# Designing a minibinder for a PAS domain-containing protein

The target is a PAS domain-containing protein from Rhodospirillales.

Target sequence: MSGFDADAFAAQIRHPVLRRMFAYWRDKAGARNMPTRADLDPIDFPYALGYVMLVEVERAPLRFRFRLYGSALVKYFADGDYTGKYADQLLPPDYAPFVVAAYTTAVEGGVPRHAQREMVIDRQILNYDVLTLPLAHVRNPDEIAMLLVVMIPAPSMPVL

Starting binder sequence: NLKSSSGNPVELKKLSKSKDEDKNYATYSVSLEVNGKDISVTFYLEKGKLSRNVDYSGAKSVKVSQDGDEVIITITDEDGNKITITLTEDELQ

Folding the sequences together gives this model.
Amino acid sequence: MSGFDADAFAAQIRHPVLRRMFAYWRDKAGARNMPTRADLDPIDFPYALGYVMLVEVERAPLRFRFRLYGSALVKYFADGDYTGKYADQLLPPDYAPFVVAAYTTAVEGGVPRHAQREMVIDRQILNYDVLTLPLAHVRNPDEIAMLLVVMIPAPSMPVL
Amino acid sequence: NLKSSSGNPVELKKLSKSKDEDKNYATYSVSLEVNGKDISVTFYLEKGKLSRNVDYSGAKSVKVSQDGDEVIITITDEDGNKITITLTEDELQ
């Protein structure tokens, strides 16, 4: 995470739930670049639980497996609960490669990522704010073992 | 390829491409620095056509459109400045 400006990154996060989640992740990291999965306790972030995905990073080949898929997110996707499934199996077909690329970028970059995401599902346009936080391997602190992904509906905006 | 309405310096930091020839998908990520602030945009083409899935950060709004073989990214930064990036067919290969 050399060159990562955590304060500048936090300032880009507009959604208050995601800002709290980043602050939590940062606190659990302490002096380290990132926390491990074991450093996190879901009881500490009840405000986000329905919107959290925990993504396992498999290697050789690189694949992303959902180990937790938030219940609020199940309601928004036609195929339901992706727990135990892979990101390359997401529907619709044009969404899966987008998500795989986003997770690949997060693993290769090794730093937190934030984005406003617009997606099309079943001809509906959905707007989410997305926070992607790396979690270190327990024995290899520079290796990303999981991604903590929080995807929450974008806040309402006044019409200009 | 880069325009800013304010004349502020705009630095293209990175253009990343990831292609899947079997599924005919290509993902593009653009990173910019404007007045010391980072802006990023991610989009992709499916079978040569712009997908409706767009990620962005560090900007007030982003629009991605396609004009022939070119992709046009229009960014409104947090200060209201307009930034236009045109990615040519050669740059998208």

All structures and outcomes described here come from computational predictions, not from measurements.

## Binder loop position 52 and the nearby strands

What happens when the starting binder receives Y25L+Y44K+E46N+R52L?

Result: The combination is expected to reduce affinity. In the starting design, binder Tyr25 rests on target Pro97, binder Arg52 lies against target Val120, and binder Tyr44 grazes target Asp94 and Phe98. Replacing binder Glu46 removes a negative charge near target Asp94, which might seem helpful, but the candidate has no reliably predicted binding position, and no single mutation can be blamed.

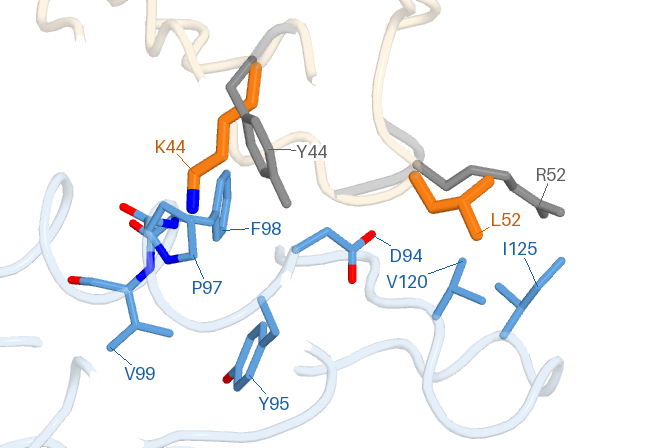
R52L and Y44K are overlaid on the earlier pose near target Asp94, Phe98 and Val120, with old side chains gray, new ones orange and target residues blue. Here and below, any dashes link polar atoms that lie close in one sampled model; the description keeps to bonds found in a majority of the models.

How does R52M fare alone?

Result: It is expected to reduce affinity. Methionine is long and flexible, like the arginine that meets target Val120, yet the binder can no longer be placed with confidence. This suggests that the loop needs arginine's charged, hydrogen-bonding tip as well as its length.

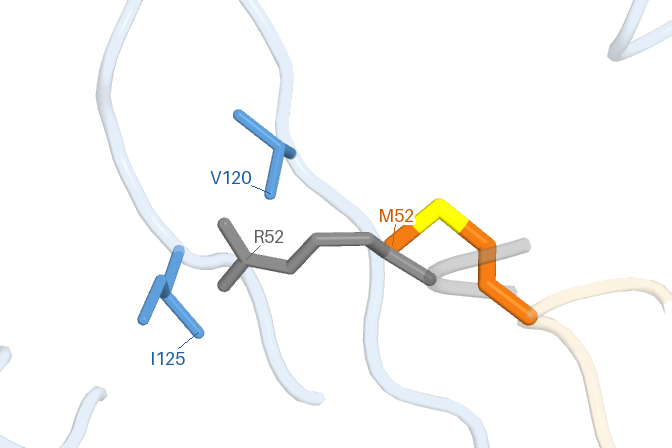
R52M is shown with target Val120 and Ile125.

What follows from Y44K+R52P+N81D?

Result: Reduced affinity is expected, and the modelled complex is uncertain. Proline removes the binder Arg52 side chain from target Val120 and constrains the loop, while lysine replaces the ring of binder Tyr44 near target Phe98. Either could matter; binder Asn81 has no stable target contact to lose.

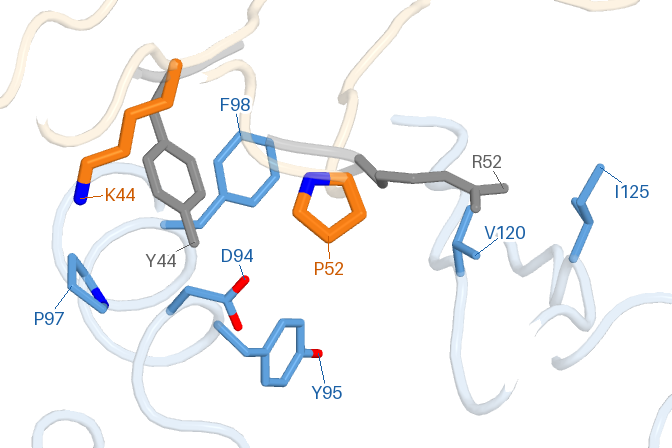
Y44K and R52P appear beside target Asp94, Phe98 and Val120.

## The surface around target Phe98

What does N53F do?

Result: This mutation is expected to enhance affinity greatly, and it is carried forward. On the binder's fourth strand, Asn53 touches target Phe98 and Met119, whereas phenylalanine also reaches target Asp94 and Tyr95. The ring probably fills this largely nonpolar patch better than a small amide does. Next door, binder Arg52 gains a salt bridge to target Asp94 and hydrogen bonding to the backbone of target Val120.

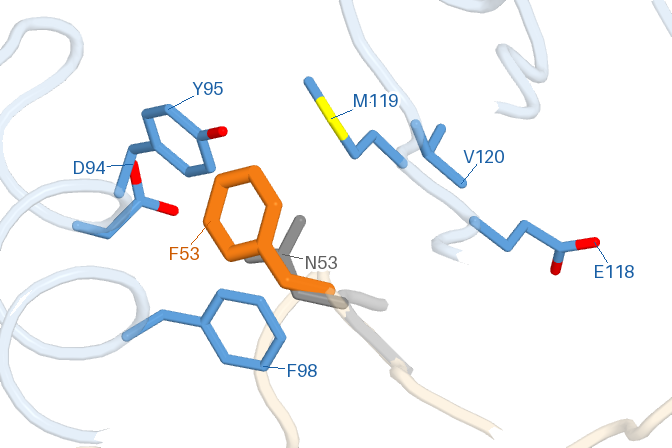
N53F is shown among target Asp94, Tyr95, Phe98 and Met119.

How does Y25L+T42F+F53M compare with the best design so far?

Result: A large reduction in affinity is expected. The candidate gives up both the binder Phe53 ring and the Tyr25 ring that rests on target Pro97, and adds bulk where binder Thr42 skims target Phe98. Lost aromatic packing or crowding could be responsible, but the new contacts cannot be predicted reliably.

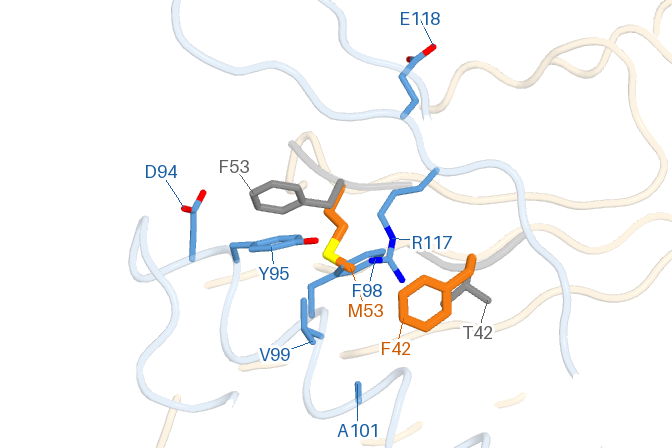
F53M and T42F are superimposed on the earlier pose near target Tyr95, Phe98 and Ala101.

What is the effect of T42L by itself?

Result: Affinity is expected to stay about the same, so the mutation is not kept. Binder Thr42, on the third strand, only brushes target Phe98, while leucine settles against target Phe98 and Ala102. Added nonpolar contact does not automatically improve a prediction.

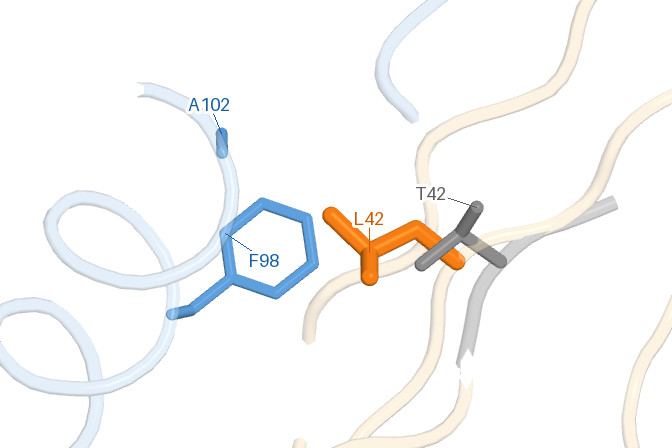
T42L is drawn with target Phe98 and Ala102.

Where does F53N+Y56I+V62T lead?

Result: These mutations are expected to reduce affinity sharply, and they leave the binder's placement unresolved. Returning to asparagine undoes the aromatic packing of binder Phe53, a likely cause. However, the candidate also replaces binder Tyr56, which lies against target Gln116, and binder Val62, which lightly touches target Glu118.

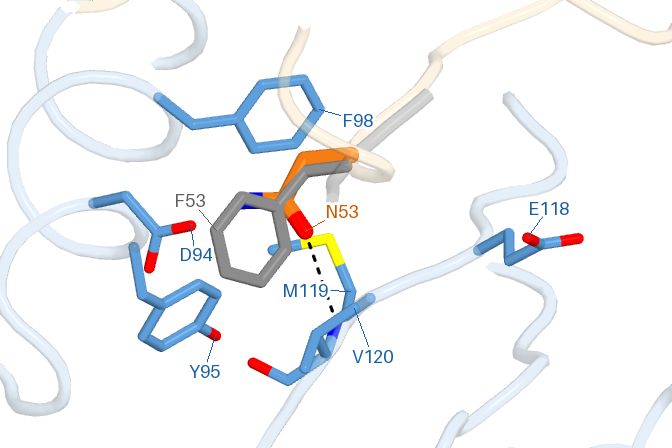
F53N appears with target Asp94, Tyr95, Phe98 and Met119.

How does the binder respond to Y44K+R52P+D55S?

Result: Its affinity is expected to fall steeply. In the best design so far, binder Tyr44 contacts target Pro97 and Phe98, while binder Arg52 and Asp55 form salt bridges with target Asp94 and Arg117, respectively. Neither proline nor serine can maintain those charge pairs, which may help explain why no dependable complex emerges.

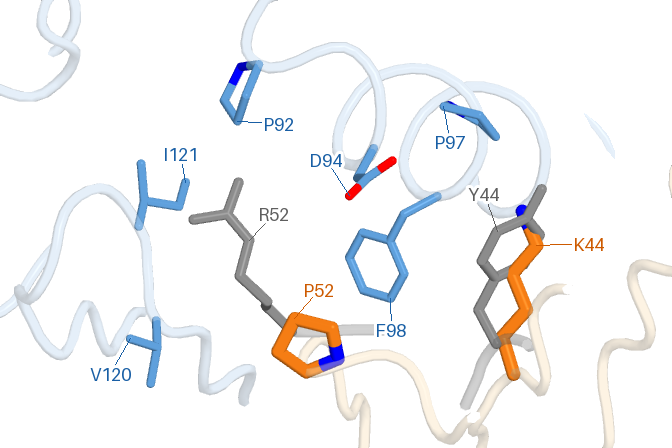
R52P and Y44K are shown near target Asp94, Pro97, Phe98 and Val120.

What comes of A26Y+F53S?

Result: The pair is expected to reduce affinity. Binder Ser53 still touches target Phe98 and Met119 but falls short of target Asp94 and Tyr95, and binder Arg52 loses a hydrogen bond to the target Val120 backbone. Binder position 26 makes no lasting target contact with either side chain, so the missing phenylalanine is the likelier cause.

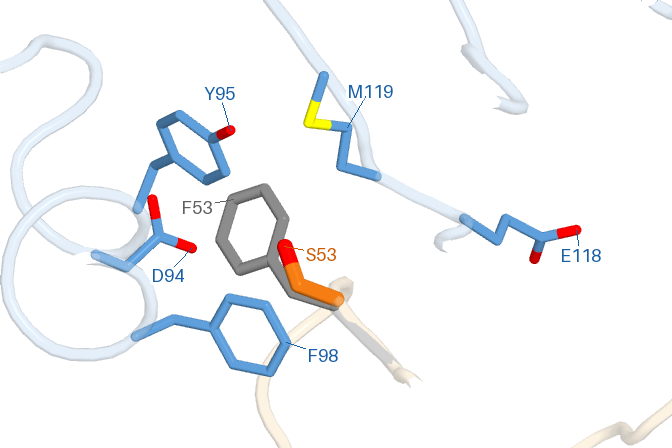
F53S is drawn among target Asp94, Tyr95, Phe98 and Met119.

What changes with Y44Q+E78L?

Result: Enhanced affinity is expected, and both mutations are kept. Binder Tyr44 lies against target Pro97 and Phe98; glutamine retains the Phe98 contact and hydrogen-bonds to the target backbone at Asp94 and Phe98. Binder loop position 78 has no consistent contact before or after, so the glutamine's amide plausibly explains the gain, although it is not tested alone.

Nearby, binder Tyr25 picks up contact with target Asp94. The gain comes despite binder Glu46 approaching that same acidic residue and binder Arg52 losing a hydrogen bond to target Val120.

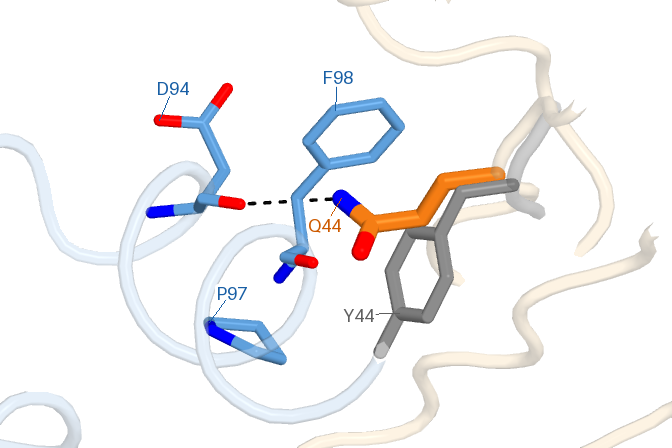
Y44Q is shown beside target Asp94, Pro97 and Phe98.

## The paired strands and their surroundings

What happens with T42L+V54L?

Result: This candidate is expected to reduce affinity greatly. Beforehand, binder Thr42 contacts target Phe98, and binder Val54 shares a backbone hydrogen bond with target Glu118, as in paired β-strands. Leucine could in principle preserve both interactions, so the contacts do not explain why the binder loses its well-defined placement.

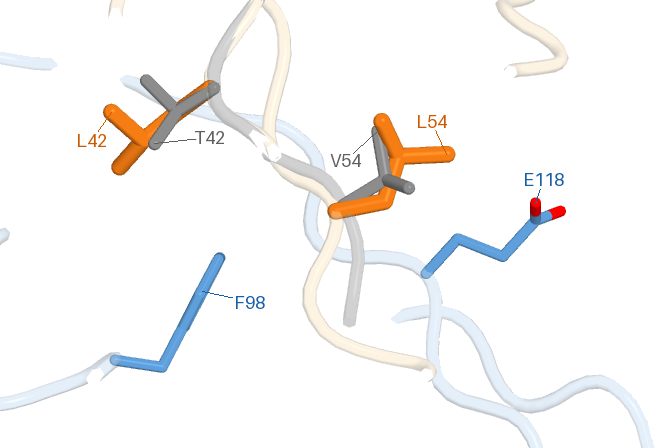
V54L and T42L are overlaid on the earlier pose with target Phe98 and Glu118.

How does F53V+Y56E fare?

Result: Much lower affinity is expected, with no trustworthy binding geometry. Valine is probably too short to span the patch around target Tyr95, Phe98 and Met119 as binder Phe53 does. Glutamate also replaces binder Tyr56, which both rests on and hydrogen-bonds to target Gln116, so the two effects cannot be separated.

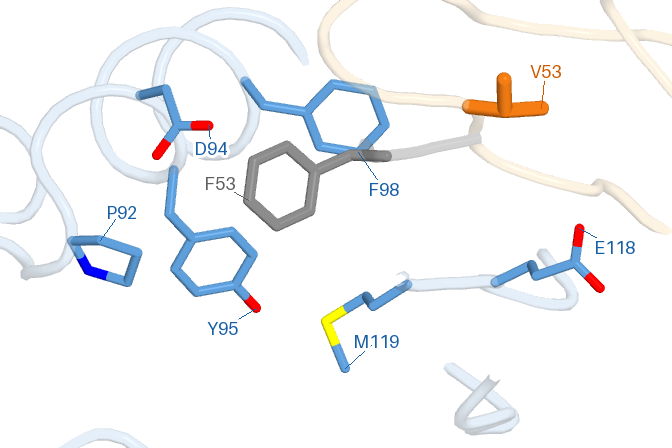
F53V is superimposed on the earlier pose near target Tyr95, Phe98 and Met119.

What is the outcome of T42L+V54L+D55E?

Result: The set is expected to enhance affinity, and all three mutations are carried forward. Binder Asp55 forms a salt bridge with target Arg117; the longer glutamate keeps it and also reaches target Arg113. Binder Leu42 extends its position's contact from target Phe98 to Ala101 and Ala102, and binder Leu54 adds packing to the backbone bond with target Glu118. Elsewhere, binder Lys14 pairs with target Glu108, and binder Thr27 meets target Phe98 as binder Gln44 lets go of it.

The same leucines fare poorly without D55E, so glutamate makes the difference in this setting, probably by engaging both arginines.

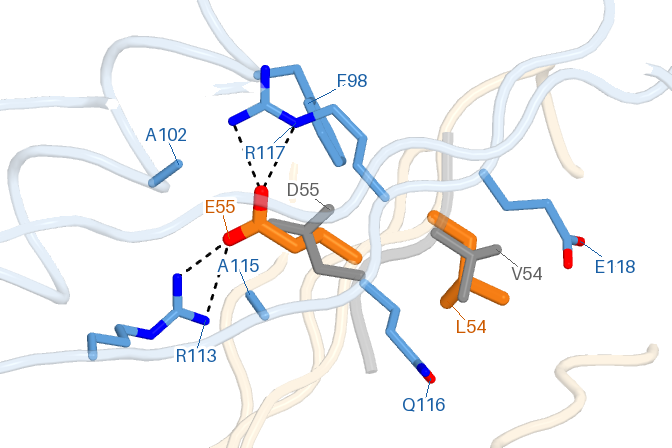
D55E and V54L appear with target Phe98, Arg113, Arg117 and Glu118.

What does D20S+S29V+E46K+N81D do?

Result: Together they are expected to enhance affinity, and all four join the best design so far. E46K removes the binder's negative charge near target Asp94, although the lysine finds no regular partner. S29V trades a hydrogen bond to target Thr105 for glancing contact with target Ala101 and Thr105, while binder positions 20 and 81 make no sustained contact. Relief of repulsion is a reasonable explanation, but no candidate isolates it.

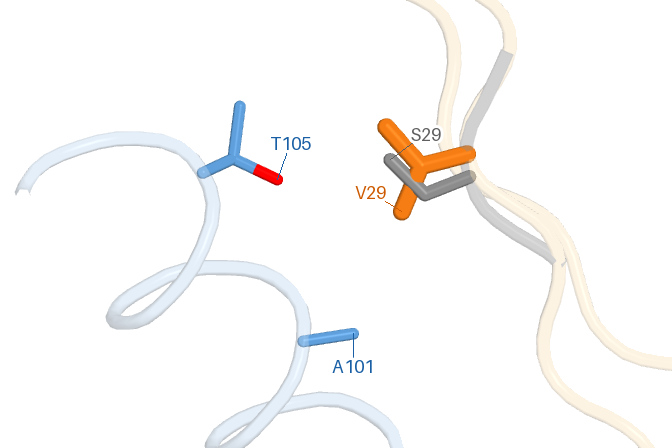
S29V is shown with target Ala101 and Thr105.

What follows from R52N+E55A+Y56K?

Result: Affinity is expected to drop substantially. The mutations remove the charges that link binder Arg52 to target Asp94 and binder Glu55 to target Arg113 and Arg117, along with the binder Tyr56 ring on target Gln116. The complex is no longer predicted with confidence, perhaps because several anchors go at once.

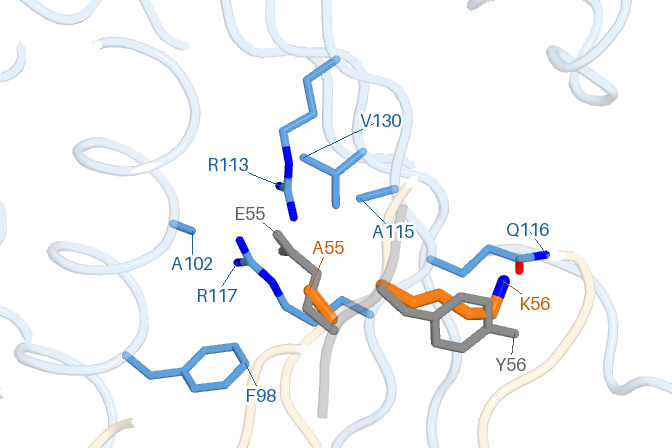
E55A and Y56K are overlaid on the earlier pose beside target Arg113, Gln116 and Arg117.

How does A59E affect the design?

Result: It is expected to reduce affinity strongly. Binder Ala59, in a loop, just grazes target Gln116, whereas glutamate lies against target Gln12. Binder Leu78 loses the contact it has by now made with that same Gln12, binder Thr27 leaves target Phe98, and binder Ser57 loses its hydrogen bond to the target His114 backbone. The larger, charged side chain seems to disturb how the binder sits.

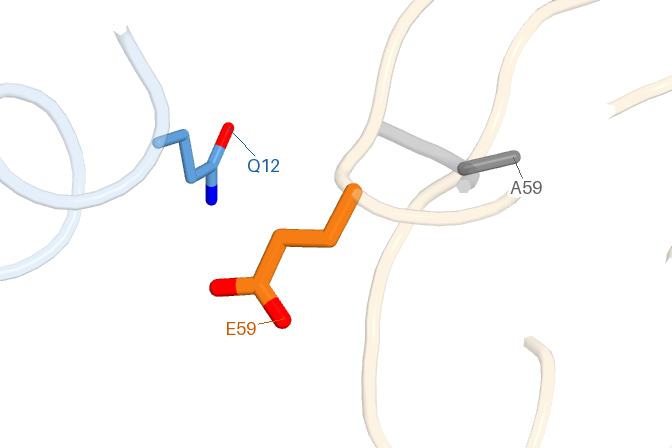
A59E is drawn with target Gln12.

What comes of E55S+Y56V?

Result: This pair is expected to reduce affinity by a wide margin. Binder Ser55 still touches target Phe98 and Arg117 but cannot form salt bridges. Binder Val56 keeps the backbone bond to target Gln116 while losing tyrosine's packing and additional hydrogen bond. Binder Arg52 also loses its salt bridge to target Asp94 and backbone bond to target Val120, suggesting that the disruption spreads along the strand.

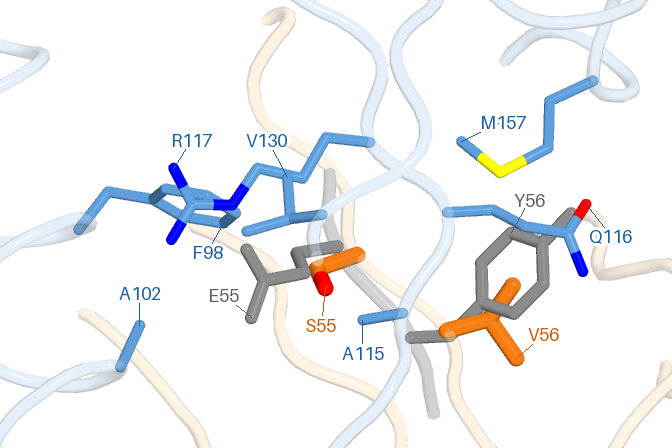
E55S and Y56V appear near target Phe98, Gln116 and Arg117.

What is the effect of F43Y+E55Q?

Result: Greatly reduced affinity is expected. Binder position 43 makes only faint contact with target Phe98, whichever ring it carries. Binder Gln55 preserves glutamate's packing, but a hydrogen bond to target Arg117 replaces the salt bridges, and binder Ser57 loses its contacts with target Arg113 and His114. Since glutamine is close to glutamate in size, lost charge is the likely cause, though F43Y may contribute.

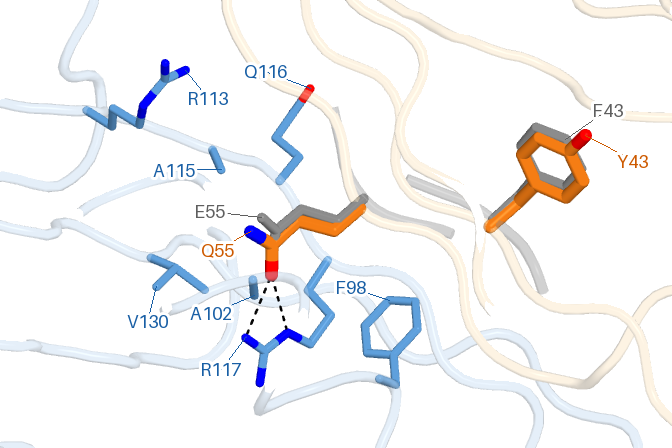
E55Q and F43Y are shown with target Phe98, Arg113 and Arg117.

## The whole interface

The best design overall carries D20S+S29V+T42L+Y44Q+E46K+N53F+V54L+D55E+E78L+N81D, which together are expected to enhance affinity greatly over the start.

Final binder sequence: NLKSSSGNPVELKKLSKSKSEDKNYATYVVSLEVNGKDISVLFQLKKGKLSRFLEYSGAKSVKVSQDGDEVIITITDLDGDKITITLTEDELQ

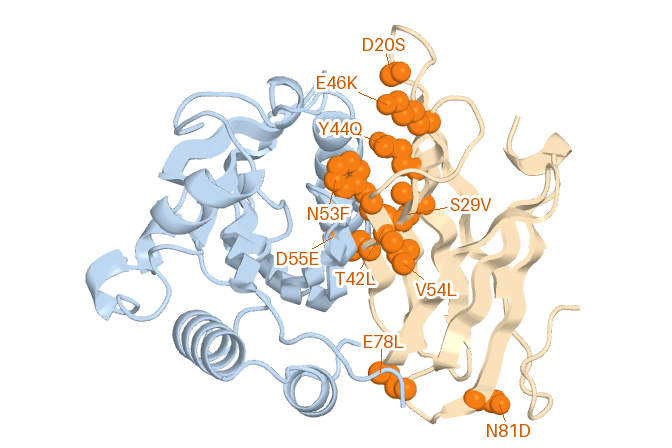
The final complex is shown with the target pale blue, the binder pale orange and side chains that differ from the start as orange spheres.

The predictions favor a binder whose residues 52 to 57 run along the target strand from Arg113 to Val120, held by backbone hydrogen bonds. Within that stretch, they favor arginine at 52 for target Asp94, a phenylalanine ring at 53 for target Tyr95, Phe98 and Met119, and the length and negative charge of glutamate at 55 for target Arg113 and Arg117. Tyrosine at binder position 56 appears to suit target Gln116, although it is only ever replaced alongside other residues.

Facing the target helix, the predictions more tentatively favor a hydrogen-bonding glutamine at binder position 44 and no negative charge at 46. Leucines at binder positions 42 and 54 are favored together only when Glu55 accompanies them. The changes to avoid in the binder, on these predictions, are replacing Arg52, shrinking Phe53, neutralizing position 55 and putting glutamate in place of the small Ala59.